# Mutating a minibinder against a PadR family transcriptional regulator

Target, a PadR family transcriptional regulator: MSVRSQLLKGVLDGCVLSIIEKETVYGYELSKKLQEAGLDDVSEGTIYPVLLRLQKNGYIRGDMRPSESGPNRKYYSLTDEGRAALNELAVEWERIAEPVTSLMKRGNKND

Starting minibinder, 66 residues: DDEDDEDELELFLDFAEEAADEGDRRLFFRFARRFFRVFRRAGGTRRTRRLRRRIRRLVREARRRW

Co-folded model of the target and the binder:
Amino acid sequence: MSVRSQLLKGVLDGCVLSIIEKETVYGYELSKKLQEAGLDDVSEGTIYPVLLRLQKNGYIRGDMRPSESGPNRKYYSLTDEGRAALNELAVEWERIAEPVTSLMKRGNKND
Amino acid sequence: DDEDDEDELELFLDFAEEAADEGDRRLFFRFARRFFRVFRRAGGTRRTRRLRRRIRRLVREARRRW
Repeated sequence: MSVRSQLLKGVLDGCVLSIIEKETVYGYELSKKLQEAGLDDVSEGTIYPVLLRLQKNGYIRGDMRPSESGPNRKYYSLTDEGRAALNELAVEWERIAEPVTSLMKRGNKND
Repeated sequence: DDEDDEDELELFLDFAEEAADEGDRRLFFRFARRFFRVFRRAGGTRRTRRLRRRIRRLVREARRRW
């Protein structure tokens, strides 16, 4: 497991829920949206366990919809429980983000 | 346990279908291989056999294309 993967482990659920809240997406699109947000090393191998967990916890649901020219796609949306979970994660992230950044900040090279 | 495996297989199939439509050959076969690995472990239920029929069809189509 990479260092970045270790750091992301606690927050990736919130990132995925945030994207799904803003727009209905299917799994391939989710990967692209994470990359556009700057998490460009989050692979499909990292994303599918997150989706599986969120679905099992009842935080998202997948709805099969026909595409205009291809097979059906599973589009994800938040449940009420998922929205509540996202809100809690966001509040807790706001509480810890500044302290963590402050503690981990590397000194100047002349330190 | 069986339900967890069935859900995992369905997710792999979803990713494989999406990769095929995007023309992403490498990603398609990666999820197809993961599907068959888990299927071997999980065994055959009515649902998993149905999913296997779908992925087998996708693999045949992919081989004709690529």

The site on the target combined a nonpolar patch (Tyr48, Leu51 and Leu52) with the neighbouring segment Tyr26 to Tyr28. Around them lay the charged side chains of Glu44, Lys56, Arg73 and Lys74. The starting binder met this surface mainly with its first helix and partly with its second.

All structures and outcomes described here were computed, and none was measured. Each step was made from the best design so far, called the working design, and compared with it.

## Step 1: Leu11Ile/Asp14Ala/Asp24Leu/Phe31Val

In the binder's first helix, Leu11 lay against target Tyr48 and Leu52, and Asp14 formed a salt bridge with target Lys74. Phe31, in the second helix, touched target Glu44 and Tyr48, while loop residue Asp24 had no steady partner.

Introducing these mutations greatly decreased the predicted affinity. No reliable binding mode emerged, and the loss could not be assigned to any one change.

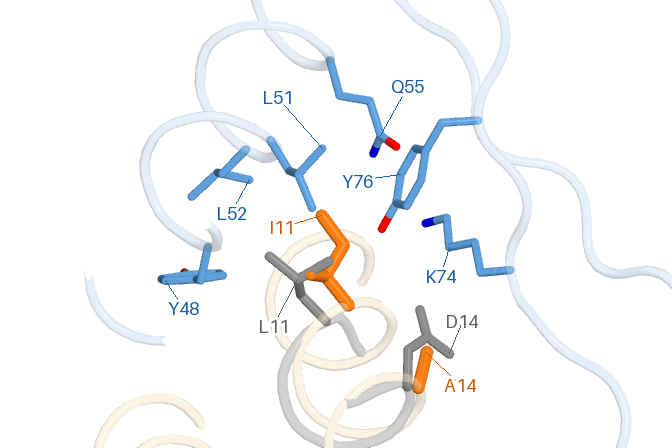
Leu11Ile and Asp14Ala, with old side chains in gray, new ones in orange, and target residues including Tyr48, Leu52 and Lys74 in blue. The close-ups each come from a single predicted structure, whose polar contacts are dashed; some don't hold up in repeat predictions, and the text doesn't count them.

## Step 2: Asp7Glu/Phe15Leu

Both positions lay in the first helix, where Asp7 grazed target Leu52 and Phe15 contacted target Gly27, Glu44, Tyr48 and Leu51. With this pair, the binder was predicted to bind far worse. Its placement became uncertain, perhaps because the smaller leucine could not replace the ring in these surroundings, although that change was not tested alone.

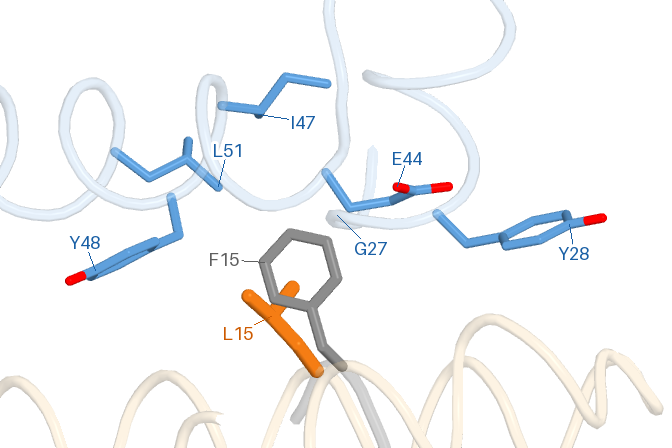
Phe15Leu with target Gly27, Glu44, Tyr48 and Leu51.

## Step 3: Phe15Ile

The Phe15Ile variant exchanged the same ring, which reached from target Gly27 to Tyr48, for a β-branched side chain. It was computed to be much the weaker binder and had no well-defined pose. With the starting design's neighbouring residues, the interface apparently depended on the ring.

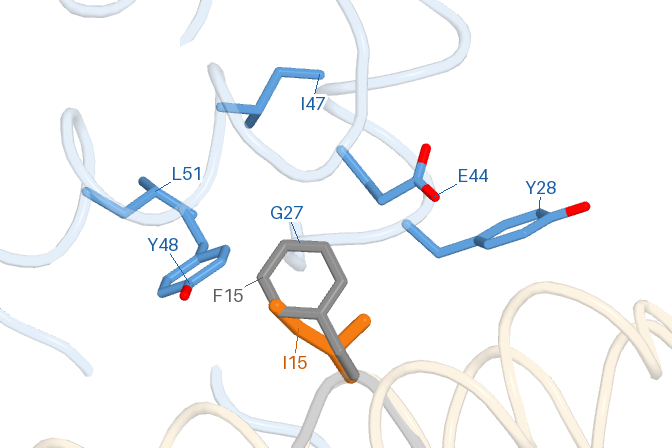
Phe15Ile with target Gly27, Tyr28, Tyr48 and Leu51.

## Step 4: Asp7Ala/Asp14Glu/Phe15Ile/Ile55Met

Here Phe15Ile came with changes to binder Asp7, near target Leu52, and Asp14, paired with target Lys74. Ile55, in the third helix, had no lasting target contact. The four mutations sharply lowered the modelled affinity, and no dependable complex was found. Phe15Ile alone had sufficed for such a loss, and the other changes did not rescue it.

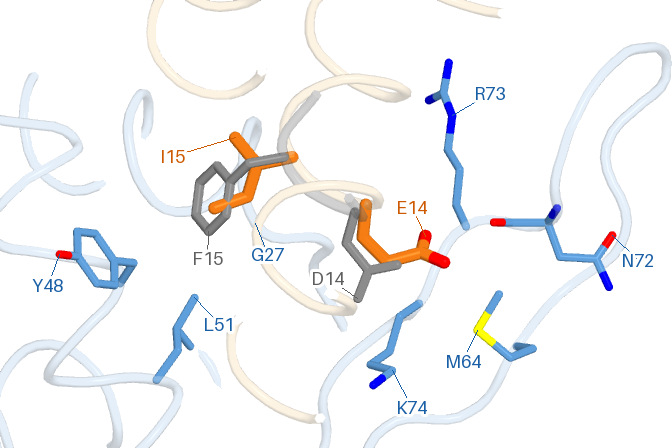
Phe15Ile and Asp14Glu with target Gly27, Tyr48, Arg73 and Lys74.

## Step 5: Leu11Val/Asp21Glu

Binder Leu11 covered target Tyr48 and Leu52. Further along the first helix, Asp21 touched target Pro71 and paired with Arg73. With both replaced, the binder was expected to bind far worse, and it could not be placed reliably. Valine may have been too short for the nonpolar patch, but the longer acid could also have contributed.

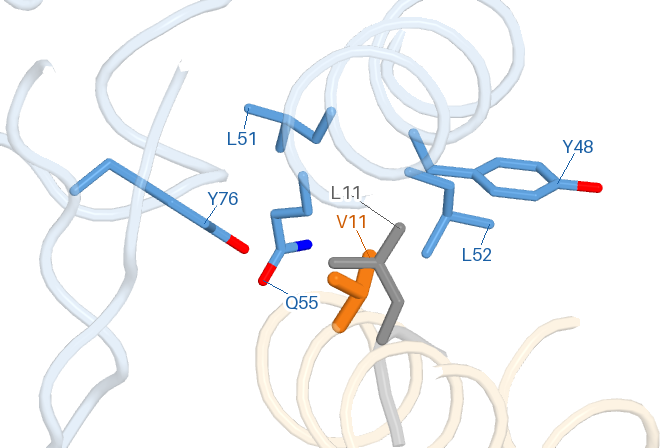
Leu11Val with target Tyr48, Leu51 and Leu52.

## Step 6: Asp24Lys

The Asp24Lys variant reversed the charge of a binder loop residue that had no steady target contact. It was predicted to be much the weaker binder, with no settled pose. The contacts did not explain this, though repulsion from basic target residues was one possibility.

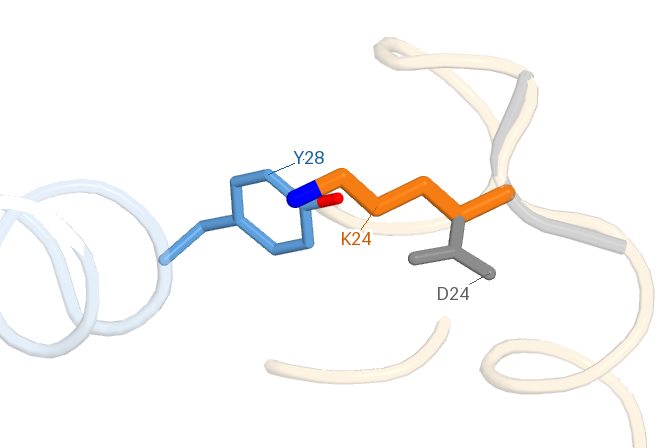
Asp24Lys near target Tyr28, with the variant laid onto the earlier design's pose.

## Step 7: Arg34Gln

Arg34, in the binder's second helix, rested on target Tyr48. Introducing glutamine decreased the predicted affinity, so the starting sequence remained the working design. Gln34 made no steady contact, and binder Phe15 lost Tyr48, although Leu11 gained target Leu51. The shorter polar side chain probably offered the tyrosine ring too little surface.

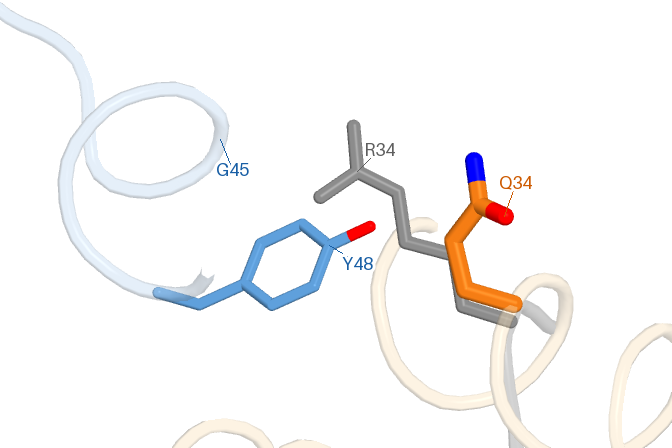
Arg34Gln with target Gly45 and Tyr48.

## Step 8: Leu13Val/Arg34Leu

The same arginine over target Tyr48 became leucine, while Leu13, a first-helix residue without regular target contact, became valine. The binder ended up with better predicted binding, and both mutations were carried forward.

Leu34 only brushed Tyr48, Val13 stayed out of the interface, and binder Phe15 again lost Tyr48, so the contacts did not account for the gain. A nonpolar residue may have suited the tyrosine's surroundings better than arginine or glutamine, but neither mutation was isolated.

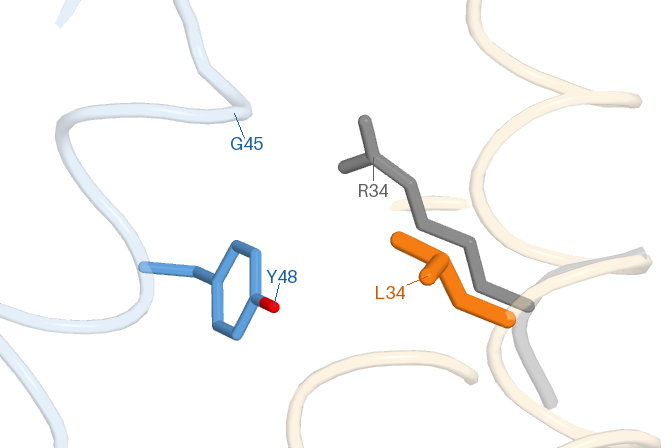
Arg34Leu with target Gly45 and Tyr48.

## Step 9: Glu8Ala/Phe12Leu/Leu27Ala/Phe31Trp

In the first helix, Glu8 touched target Leu52 and Phe12 touched target Tyr48. In the second, Leu27 lay against target Tyr28 and Glu44, and Phe31 against Glu44 and Tyr48. The variant replacing all four was computed to be the stronger binder and became the working design.

Ala8 and Leu12 both met Tyr48, Ala27 only grazed Tyr28, and Trp31 lay on target Glu44 and Ile47. Binder Ala19 gained contact with Tyr28, Glu22 hydrogen-bonded to target Tyr26, and Glu18 recovered a bond to the target's Gly27 backbone seen at the start. Binder Glu10 and Asp14 lost their salt bridges to target Lys74. Three smaller side chains and one larger ring may together have let the helices seat better.

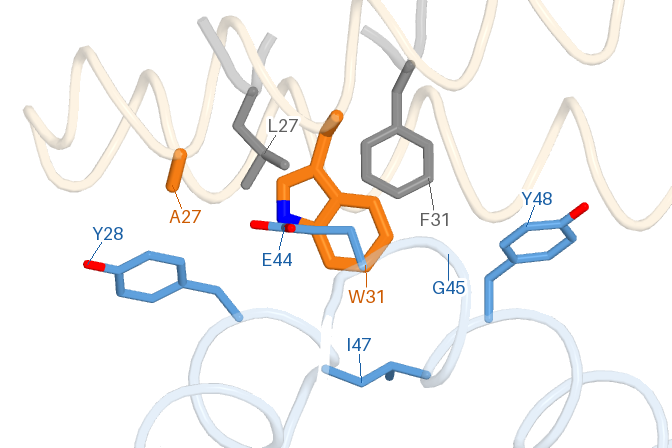
Phe31Trp and Leu27Ala with target Tyr28, Glu44, Ile47 and Tyr48.

## Step 10: Glu18Met

Glu18, in the first helix, touched target Tyr26 and Arg73 and hydrogen-bonded to the backbone of Gly27 and Tyr28. Introducing methionine greatly decreased the predicted affinity.

Met18 contacted Tyr26, Tyr28 and Arg73 but made neither backbone bond. Binder Glu22 also lost its bond to Tyr26, and Trp31 left target Ile47. Backbone NH groups favor a good acceptor such as a carboxylate, and similar bulk was evidently no substitute.

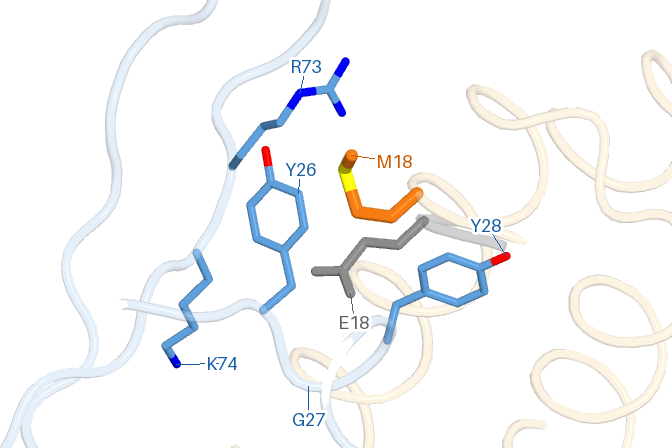
Glu18Met with target Tyr26, Gly27, Tyr28 and Arg73.

## Step 11: Asp7Asn

Asp7, early in the first helix, made only glancing contact with target Leu52. With asparagine there, the binder was predicted to bind about as well as before, and the mutation was not kept. Asn7 was equally peripheral, suggesting that this charge mattered little.

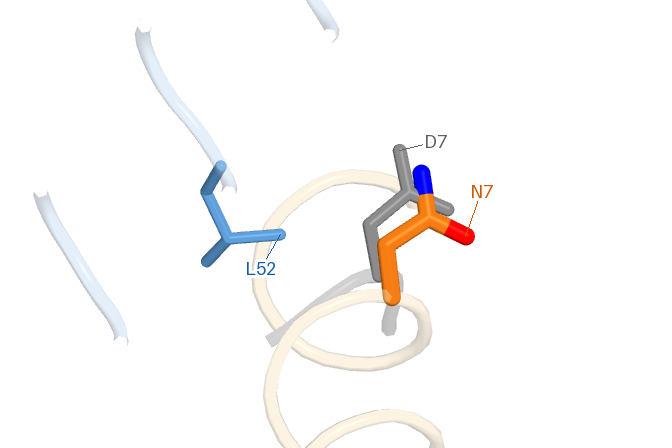
Asp7Asn with target Leu52.

## Step 12: Trp31Arg

The Trp31Arg variant replaced the second-helix indole that covered target Glu44 and Ile47. It was modelled as much the weaker binder.

Binder Arg31 and Arg30 both formed salt bridges with Glu44, but the Ile47 contact disappeared. So did the bond from binder Glu18 to target Gly27 and a salt bridge from binder Asp24 to target Lys32. The new ion pairs, which must compete with water, probably could not repay the loss of the broad ring.

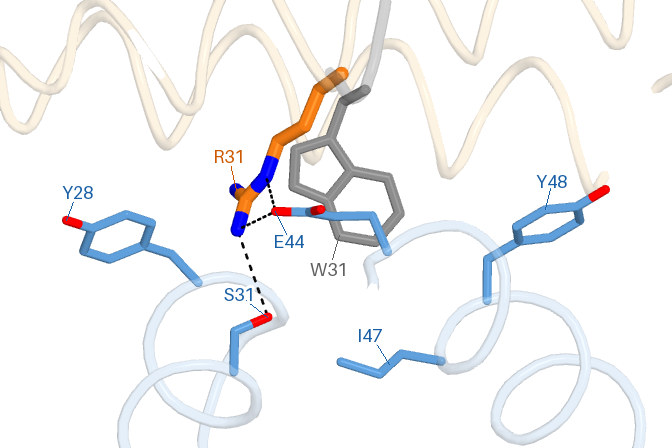
Trp31Arg with target Tyr28, Glu44 and Ile47.

## Step 13: Asp4Glu

Near the binder's N terminus, Asp4 lay against target Lys56 in a salt bridge. Introducing glutamate left the predicted affinity essentially unchanged, and aspartate was retained. Glu4 preserved the bridge, and binder Leu11 gained contact with target Leu52. The flexible lysine could presumably accommodate either acid.

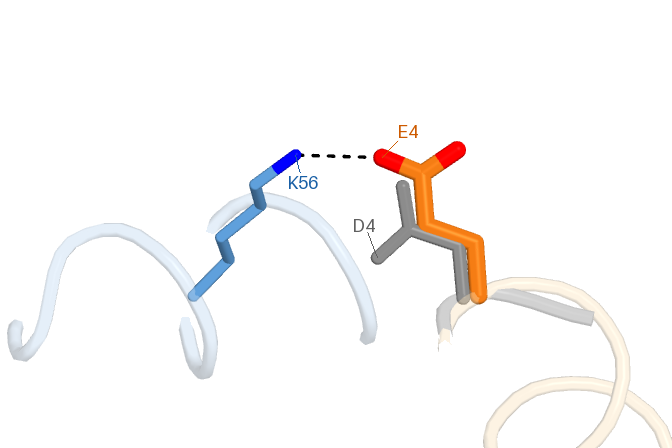
Asp4Glu with target Lys56.

## Step 14: Ala19Ile/Asp21Gln/Asp24Arg/Arg41Val

In the first helix, Ala19 touched target Tyr28 and Asp21 paired with target Arg73. Loop residue Asp24 by now hydrogen-bonded to Tyr28 and paired with target Lys32, while second-helix Arg41 skimmed target Tyr48. With all four mutated, the binder was expected to bind far worse.

Ile19 and Arg24 kept the Tyr28 contacts and Gln21 touched target Pro71, but Val41 had no steady partner. Both salt bridges were gone, as were both backbone bonds made by binder Glu18. Removing two acids opposite basic residues was a likely cause, although crowding by Ile19 could not be excluded.

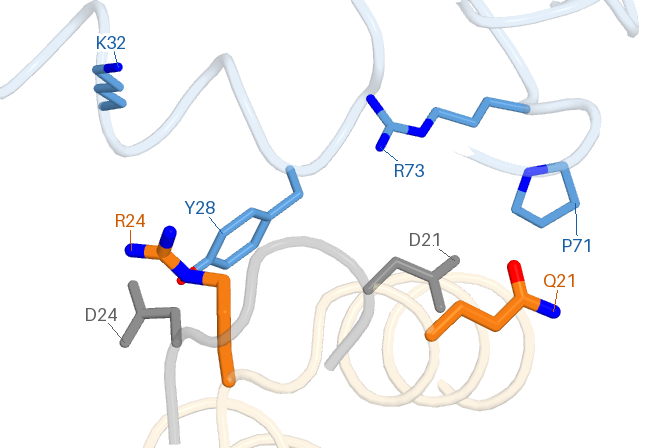
Asp24Arg and Asp21Gln with target Tyr28, Lys32, Pro71 and Arg73.

## Step 15: Asp24Phe

The Asp24Phe variant put an aromatic ring in place of the loop acid that engaged target Tyr28 and Lys32. It was predicted to be the weaker binder by a wide margin.

Phe24 still lay on Tyr28, without the hydrogen bond or salt bridge. Contacts shifted along the first helix, where Phe15 lost target Gly27, Ala19 lost Tyr28, and Glu10 regained target Lys74. Together with the other replacements at position 24, this suggested a need for the carboxylate itself.

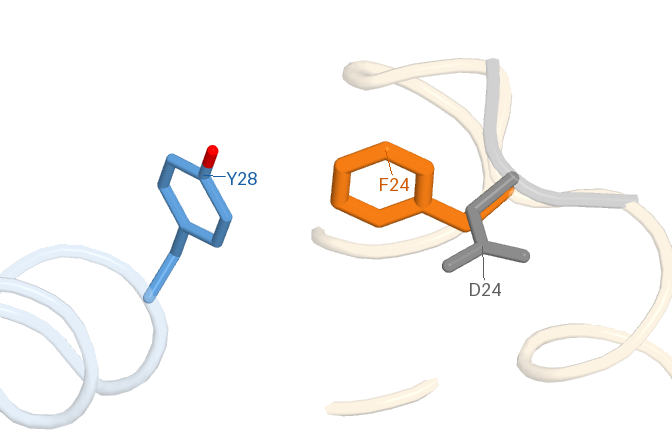
Asp24Phe near target Tyr28, with the old binder laid onto the new pose.

## Step 16: Phe15Ile

In the working design, first-helix Phe15 touched target Gly27 and Leu51. Introducing isoleucine increased the predicted affinity, and the mutation was kept.

Ile15 lay against target Gly27 and Tyr28, and binder Glu18 added contact with Tyr28. The same mutation had been strongly disfavored in step 3. Since then, Phe15 had lost its contacts with target Glu44 and Tyr48, and binder Trp31 had reached Ile47. The remodelled interface probably no longer depended on the phenyl ring, allowing a compact side chain to fit more closely.

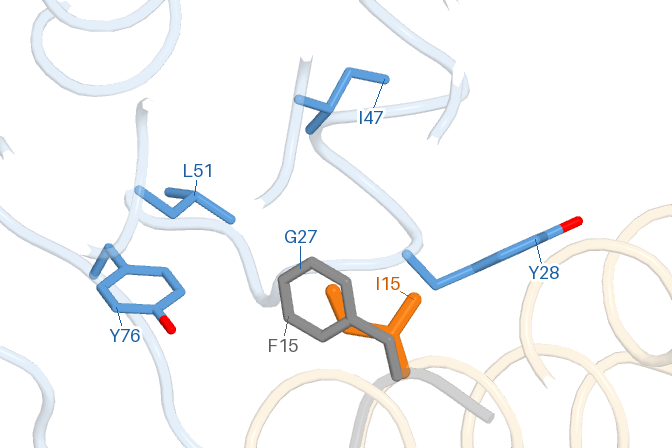
Phe15Ile with target Gly27, Tyr28, Ile47 and Leu51.

## The final design

The best design carried Glu8Ala/Phe12Leu/Leu13Val/Phe15Ile/Leu27Ala/Phe31Trp/Arg34Leu. It was predicted to bind far better than the starting design, and its interface was modelled with confidence.

Final sequence: DDEDDEDALELLVDIAEEAADEGDRRAFFRWARLFFRVFRRAGGTRRTRRLRRRIRRLVREARRRW

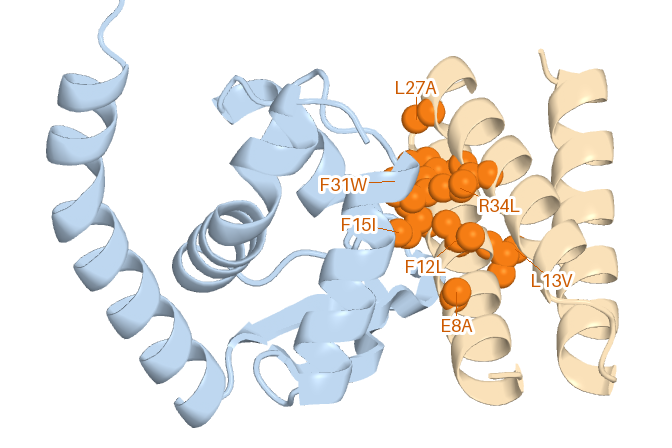
The final complex, with the target in pale blue, the binder in pale orange, and side chains that differ from the start as orange spheres.

## What the target wants from a binder

The predictions favored acids around target Tyr26 to Tyr28 and the nearby basic residues. Binder Glu18 bonded to the backbone of Gly27 and Tyr28, while Asp24 engaged target Tyr28 and Lys32, and single mutations supported both. Binder Asp21 and Glu22 added salt bridges to target Arg73.

They also favored aliphatic cover for target Tyr48, supplied by binder Ala8, Leu11, Leu12, Leu34 and Val38, and a broad ring at position 31 against target Glu44 and Ile47. Isoleucine was preferred at position 15 only after its surroundings had changed. At the edge, position 4 accepted either acid, position 7 tolerated an amide, and the salt bridges to target Lys74 appeared dispensable.

The changes to avoid, by these predictions, were removing the carboxylate at 18, placing a basic or hydrophobic residue at 24, and trading the ring at 31 for a salt bridge.